The target is a bacterial pleckstrin homology domain-containing protein from Bacillales.

Target sequence (possibly a single domain): MKWIAEMPYYKVGREIIGNEQITVIDERFIHLYADKITTRYHEFLIRELFDISYRHLGSTEGFLYLHTKHGIFSFSIKTDPTGFIKVVRAAINKKHEQH

Starting nanobody, numbered sequentially rather than by an antibody scheme: QVQLVESGGGLVQAGGSLRLSCTASGRVFNIEFMAWFRQAPGKEREFLATVSAADDRTYYMDSVKGRFTISRDKGKNTVYLQMDSLKPEDTAVYYCTAVIFYGTPHQYWGQGTQVTVSS

A model of the two together, with the target as the first chain:
């Protein structure tokens, strides 16, 4: 299965190794397909997705929000989401126009 | 630390109108957006409408577009849902939600308000 667009996101965890606690960065991906968008733990049909937005914290750091039928999901990001947002919004608009 | 309280629900006849309100109180800082959801008996909670705090951009579910209007009062941290042309199918508990930014986004939900539309 081949995705149309990809957006990396991350999650911060902690592990204990020996007597010390260390910070672990877990890199993950959001993938856009023709009819769905997927994350590590969720799959959303495009028709169930109403918007995607971004809160900027630094030059490229921030939070990406998926606005869905089931709730609002947030993702920590470190790369510029502008291109991904544009493509996802276009996919949302295309599905809306088919009705 | 943050509470959302809905009000304005009740019993109304089909074709009637109600205006729901929801006020965020407590440590309310940087609201990203506010939204309305509803849950009918035996059904999943469903999205209805959202308004962005930054630019007041709105989005509506097709089933309520044209009948429901979301708006906000920036000075009072309050969101409204004007519901017109109500149908028995609109009977549900209506929930307000907000995403508020405190270094990271935090989502809060209200307790819900019952709307019952009789024929």
């Amino acid at each position: 299965m081949k995705w149309i667009a990809e957006m990396p996101y991350y999650k911060v965890g902690r592990e204990i190794i020996g007597n010390e606690q260390i910070t672990v960065i877990d890199e993950r991906f959001i993938h856009l397909y023709a009819d769905k968008i997927t994350t590590r733990y969720h799959e959303f049909l495009i028709r169930e997705l109403f918007d995607i937005s971004y809160r900027h914290l630094g030059s490229t750091e921030g939070f990406l929000y998926l606005h869905t039928k089931h709730g609002i999901f947030s993702f920590s990001i470190k790369t510029d989401p502008t291109g991904f947002i544009k493509v996802v919004r276009a996919a949302i608009n295309k599905k809306h126009e088919q009705h | 630390q943050v509470q959302l309280v809905e009000s304005g629900g009740g019993l109304v006849q089909a074709g009637g109108s109600l205006r729901l309100s929801c006020t965020a109180s407590g440590r309310v800082f940087n609201i990203e957006f506010m939204a309305w959801f509803r849950q009918a008996p035996g059904k999943e909670r469903e999205f209805l409408a959202t308004v962005s705090a930054a630019d007041d951009r709105t989005y509506y579910m097709d089933s309520v577009k044209g009948r429901f209007t979301i708006s906000r009062d920036k000075g009072k941290n309050t969101v409204y849902l004007q519901m017109d042309s109500l149908k028995p199918e609109d009977t549900a508990v209506y929930y307000c939600t907000a995403v508020i930014f405190y270094g990271t986004p935090h989502q809060y939900w209200g307790q819900g308000t019952q709307v019952t539309v009789s024929s």

All structures and binding effects described here are computed, not measured.

## Trial 1: G103F

G103F places an aromatic ring on the binder's CDR3 loop, where Gly103 only grazes target Phe63. The edit leaves predicted affinity about unchanged and is not kept. Phe103 makes equally marginal contact, so the added ring probably buries little surface.

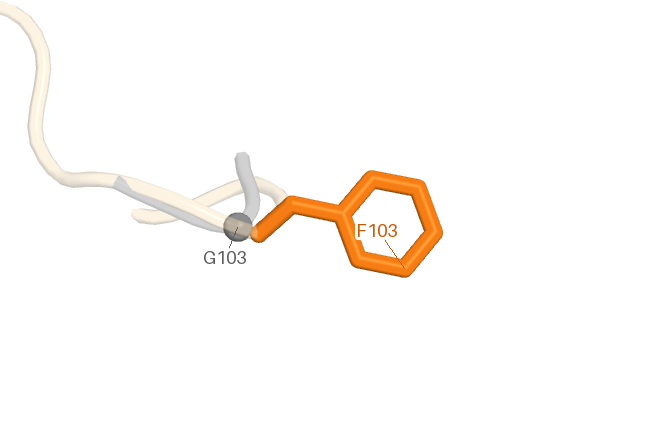
G103F, with no target residue near enough to draw; close-ups show the old side chain in gray, the new one in orange and target residues in blue. Here and below, any dashes link polar atoms that lie close in one sampled model; the text goes by what most predictions agree on, which may be fewer bonds.

## Trial 2: T104S

T104S removes a methyl group from CDR3 residue Thr104, which rests on target Phe63. The edit appears neutral for modelled binding, and threonine stays. Ser104 retains the contact, suggesting that the methyl group contributes little.

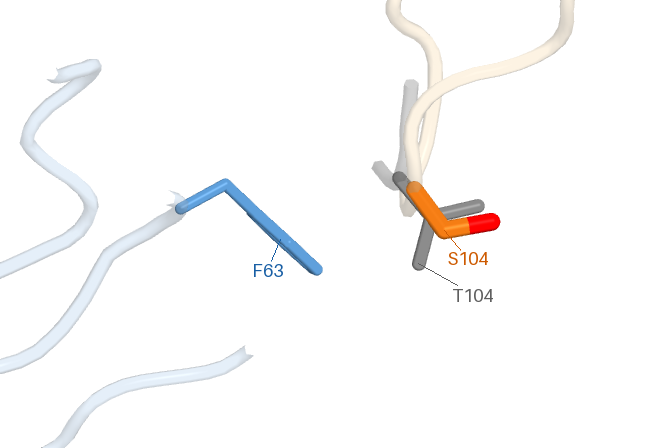
T104S beside target Phe63.

## Trial 3: V99P

V99P introduces proline into CDR3, where Val99 makes a hydrophobic contact with target Ile72. Relative to the working design, predicted affinity is lower, and the edit is dropped. The variant cannot be placed reliably on the target. Proline restricts the backbone and lacks an amide hydrogen, so it may distort the base of the loop.

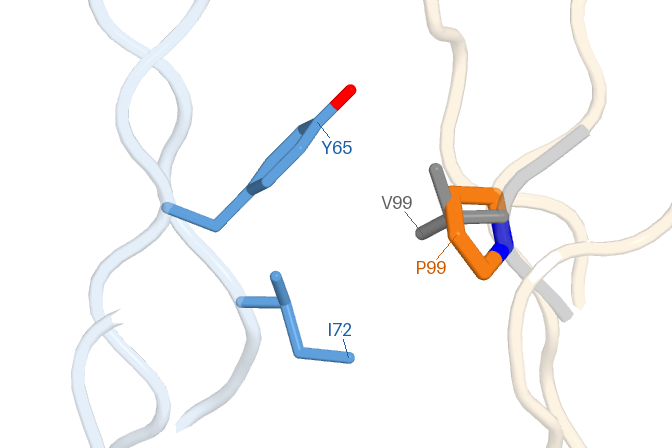
V99P overlaid on the working design's pose, with target Tyr65 and Ile72.

## Trial 4: T104I

T104I exchanges the binder's Thr104, in contact with target Phe63, for a larger, nonpolar residue. Computed binding strength is about level with the working design, which stands. Ile104 meets the same ring, and its extra hydrophobicity apparently adds little.

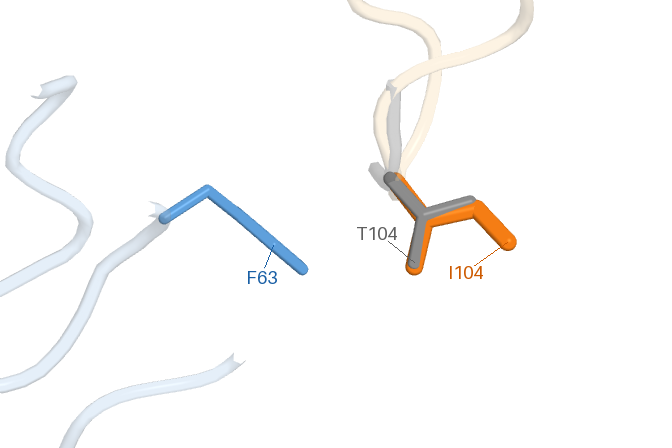
T104I beside target Phe63.

## Trial 5: F101Y

F101Y adds a hydroxyl to CDR3 residue Phe101, which lies against target Arg55, Leu57 and Phe63. The edit has little effect on predicted affinity and is not retained. Tyr101 keeps Leu57 and Phe63 but loses Arg55, while binder Met61 gains contact with target Phe50. These changes may be minor or may offset each other.

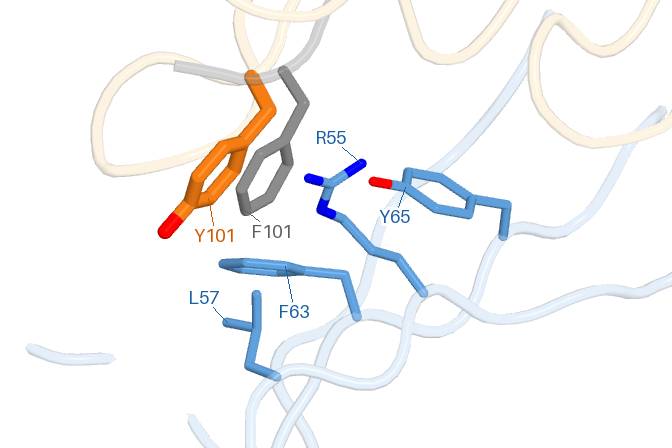
F101Y with target Arg55, Leu57, Phe63 and Tyr65.

## Trial 6: P105L

P105L replaces CDR3 residue Pro105, whose ring sits against target Phe63 and Tyr65. The edit amounts to a loss for modelled binding, so proline stays. No dependable bound arrangement emerges. Leucine is also nonpolar, which suggests that proline's compact shape or backbone constraint is what matters.

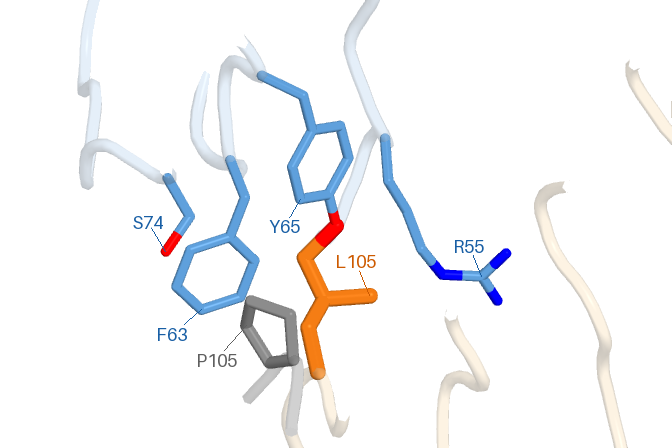
P105L with target Arg55, Phe63, Tyr65 and Ser74.

## Trial 7: F33H

F33H puts a smaller, more polar ring in CDR1, where Phe33 contacts target Tyr65, His67 and Ile72. Predicted affinity is similar to that of the working design, which keeps phenylalanine. His33 preserves these contacts and adds a hydrogen bond to target Ser53. The cost of removing water from a polar ring may cancel the benefit of that bond.

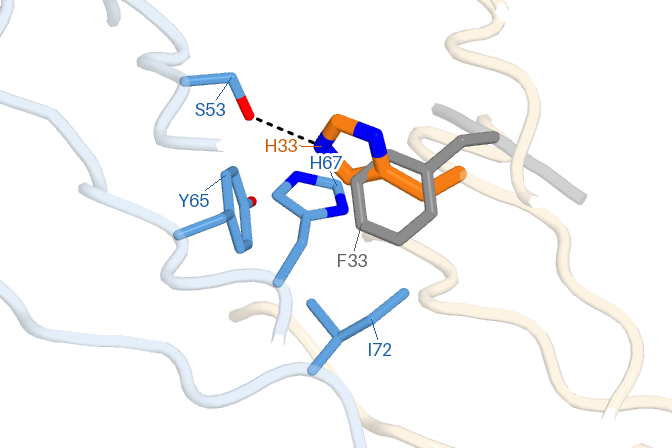
F33H with target Ser53, Tyr65, His67 and Ile72.

## Trial 8: F101I

F101I substitutes a branched aliphatic side chain for the binder's Phe101, which touches target Arg55, Leu57 and Phe63. Binding is predicted to be stronger, and the edit enters the working design. Ile101 contacts Arg55 and Phe63 but not Leu57, and binder Met61 reaches target Phe50. That Met61 contact also appears with the neutral F101Y, so it is unlikely to explain the gain alone. Isoleucine may fit beside Phe63 more easily than either ring, although the contacts do not establish this.

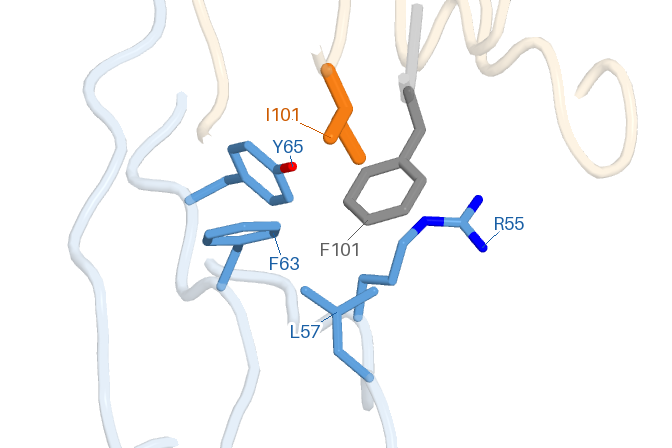
F101I with target Arg55, Leu57, Phe63 and Tyr65.

## Trial 9: P105Y

P105Y installs a phenolic ring in place of binder Pro105, which now contacts target Ser74 as well as Phe63 and Tyr65. The edit sharply lowers predicted affinity and is discarded. The variant's position on the target is uncertain. Tyrosine may crowd the site while also releasing the constraint that proline places on the loop.

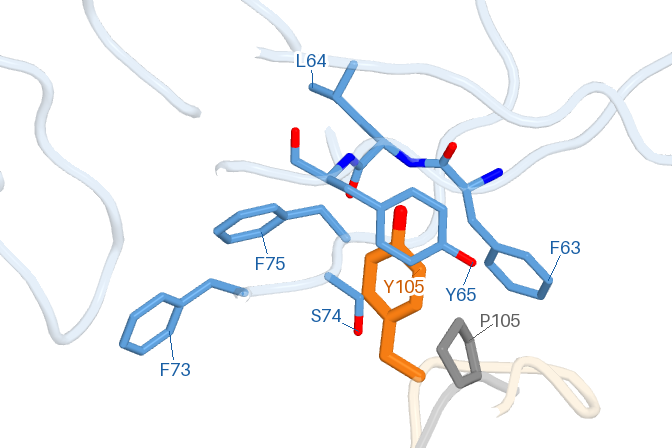
P105Y overlaid on the working design's pose, with target Phe63, Leu64, Tyr65, Phe73, Ser74 and Phe75.

## Trial 10: P105F

P105F places a ring without a hydroxyl where binder Pro105 meets target Phe63, Tyr65 and Ser74. The result is a large loss for modelled binding, and the edit is not kept. No contacts can be assigned with confidence. Since phenylalanine fares like tyrosine, bulk or the loss of proline is a likelier cause than the hydroxyl.

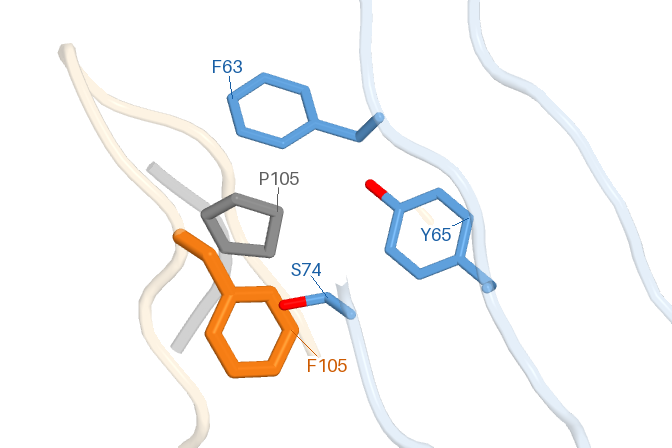
P105F with target Phe63, Tyr65 and Ser74.

## Trial 11: T104W

T104W replaces binder Thr104, which lies on target Phe63, with a bulky indole. The variant's expected affinity is close to that of the working design, so threonine remains. Trp104 keeps Phe63 and extends to target Ser74 and Phe75. The position seems to accept very different side chains, and wider contact brings no evident reward.

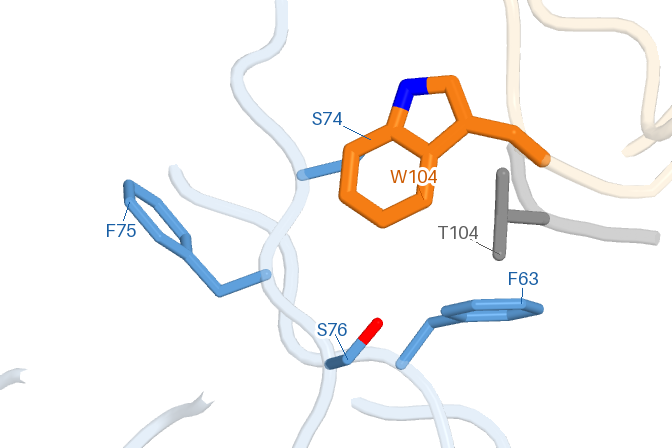
T104W with target Phe63, Ser74, Phe75 and Ser76.

## Trial 12: P105I

P105I introduces a beta-branched residue where binder Pro105 rests against target Phe63, Tyr65 and Ser74. Computed binding is far weaker than for the working design, and proline is retained. The bound geometry is again unresolved. With aliphatic and aromatic replacements both disfavored, the site probably needs proline's rigidity, its small size or both.

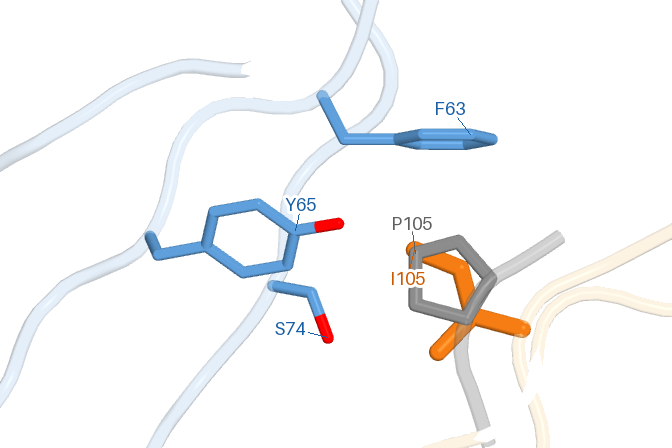
P105I with target Phe63, Tyr65 and Ser74.

## Trial 13: G103I

G103I adds a branched side chain at binder Gly103, which scarcely reaches target Phe63. The edit leaves predicted affinity much as it is and is not carried forward. Ile103 remains at the margin of the interface. Elsewhere, binder Gln107 settles against target Ile72 and hydrogen-bonds to its backbone, but the contacts do not explain why this yields no net gain.

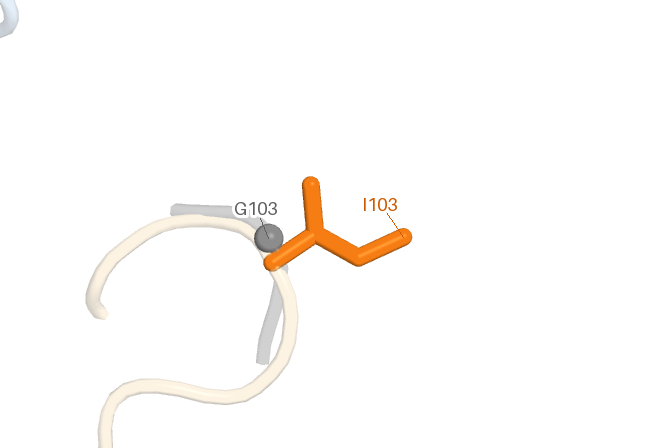
G103I, with no target residue near enough to draw.

## Trial 14: E32M

E32M removes the negative charge of CDR1 residue Glu32. This glutamate lies against target Arg55 and Tyr65, forming a salt bridge with the former and a hydrogen bond with the latter. The edit registers as a large loss for predicted binding and is dropped. The variant has no reliable placement on the target. Methionine can offer nonpolar contact but cannot reproduce the carboxylate's interactions, whose removal is the likely cause.

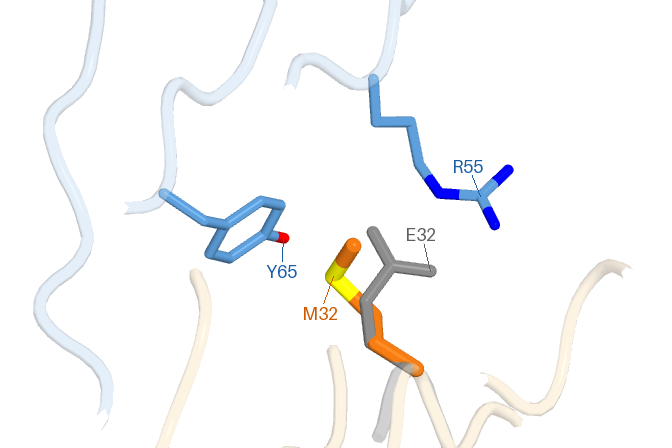
E32M overlaid on the working design's pose, with target Arg55 and Tyr65.

## Trial 15: Y59W

Y59W enlarges CDR2 residue Tyr59, which touches target Phe50 in the starting complex but has no consistent partner in the working design. Predicted affinity for the target is far higher, and the edit is adopted. Trp59 lies against target Asp51 and His67 and hydrogen-bonds to Asp51, while binder Met61 loses its contact with Phe50. The indole probably suits this patch because it combines a broad, flat surface with an NH donor.

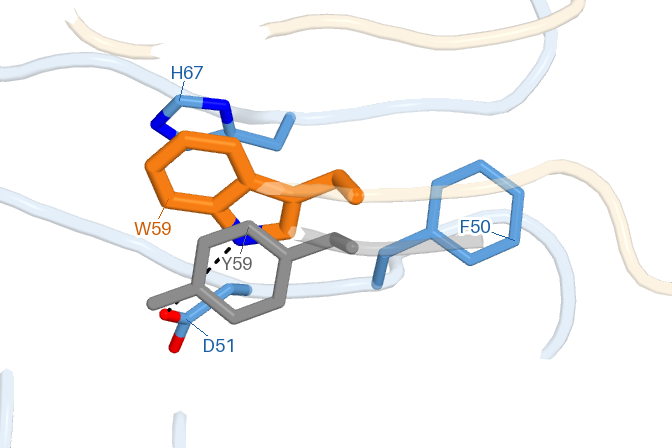
Y59W with target Phe50, Asp51 and His67.

## Trial 16: Q107H

Q107H swaps an amide for an imidazole at CDR3 residue Gln107, which only brushes target Ile72. Modelled binding strength exceeds that of the working design, and the edit is carried forward. His107 makes fuller contact with Ile72. Its flat, less flexible side chain may cover this nonpolar residue better than glutamine does.

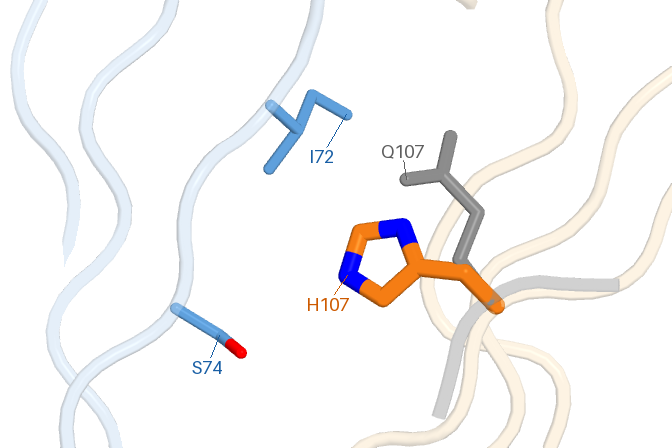
Q107H with target Ile72 and Ser74.

## Trial 17: W59N

W59N puts a small amide in place of binder Trp59, which contacts target Asp51 and His67 and hydrogen-bonds to Asp51. The edit greatly reduces predicted affinity, so tryptophan stays. Asn59 touches only target Phe50. Binder Glu32 also loses its hydrogen bond to target Tyr65, and binder Thr50 and Met61 part from target Ile72 and Lys69, respectively. Asparagine can donate hydrogen bonds but probably lacks the indole's reach and surface, and the wider losses suggest that Trp59 helps seat the binder.

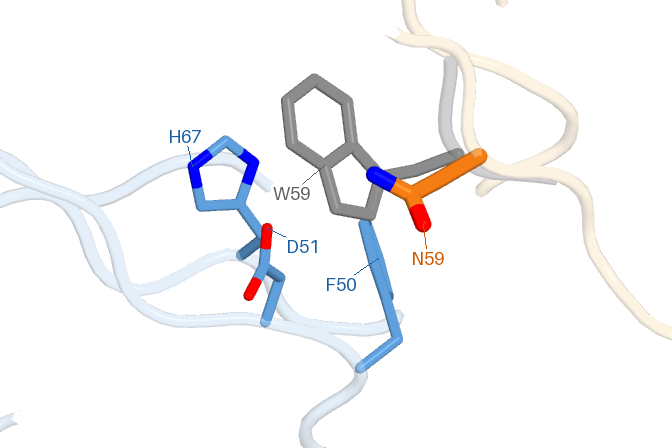
W59N with target Phe50, Asp51 and His67.

## Trial 18: F33W

F33W enlarges the ring of binder Phe33, which sits against target Tyr65, His67 and Ile72. The edit is a large setback for computed binding and is not kept. Trp33 retains the same partners and binder His107 gains a hydrogen bond to target Ser74, but the bond from binder Glu32 to target Tyr65 disappears. Since the smaller histidine is tolerated, tryptophan may be crowding this site and disturbing the neighboring glutamate.

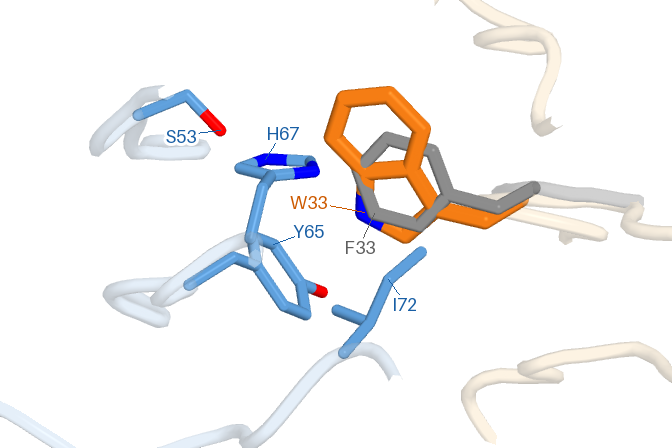
F33W with target Ser53, Tyr65, His67 and Ile72.

## Final design and target preferences

The best design combines F101I, Y59W and Q107H and is predicted to bind far better than the starting nanobody.

Final sequence: QVQLVESGGGLVQAGGSLRLSCTASGRVFNIEFMAWFRQAPGKEREFLATVSAADDRTWYMDSVKGRFTISRDKGKNTVYLQMDSLKPEDTAVYYCTAVIIYGTPHHYWGQGTQVTVSS

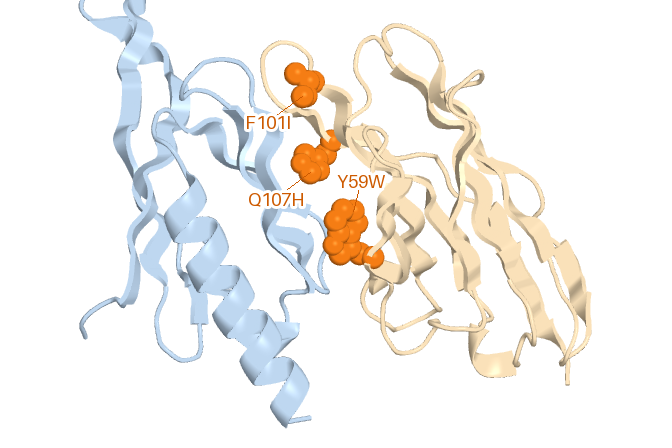
The final complex, with the target in pale blue, the binder in pale orange and side chains that differ from the start as orange spheres.

The predictions favor a binder that covers the target's strands around Asp51, Arg55, Phe63, Tyr65, His67 and Ile72. Binder framework residues Phe37, Phe47 and Met61 meet the adjoining target loop from Lys69 to Gly71, and binder Arg57 forms a salt bridge with target Asp51 while lying near the like-charged Arg89. No trial edits these positions.

In CDR1 and CDR2, the predictions favor glutamate at position 32 to pair with target Arg55 and Tyr65, a single aromatic ring at 33, and tryptophan at 59 to span target Asp51 and His67. In CDR3, they favor isoleucine at 101 against target Phe63, proline at 105 against Phe63, Tyr65 and Ser74, and valine at 99 and histidine at 107 near Ile72. Positions 103 and 104 tolerate the substitutions tried without clear benefit.

The changes to avoid in the binder, on these predictions, are proline at 99, larger residues at 105, loss of the carboxylate at 32, tryptophan at 33 and a small polar residue such as asparagine at 59.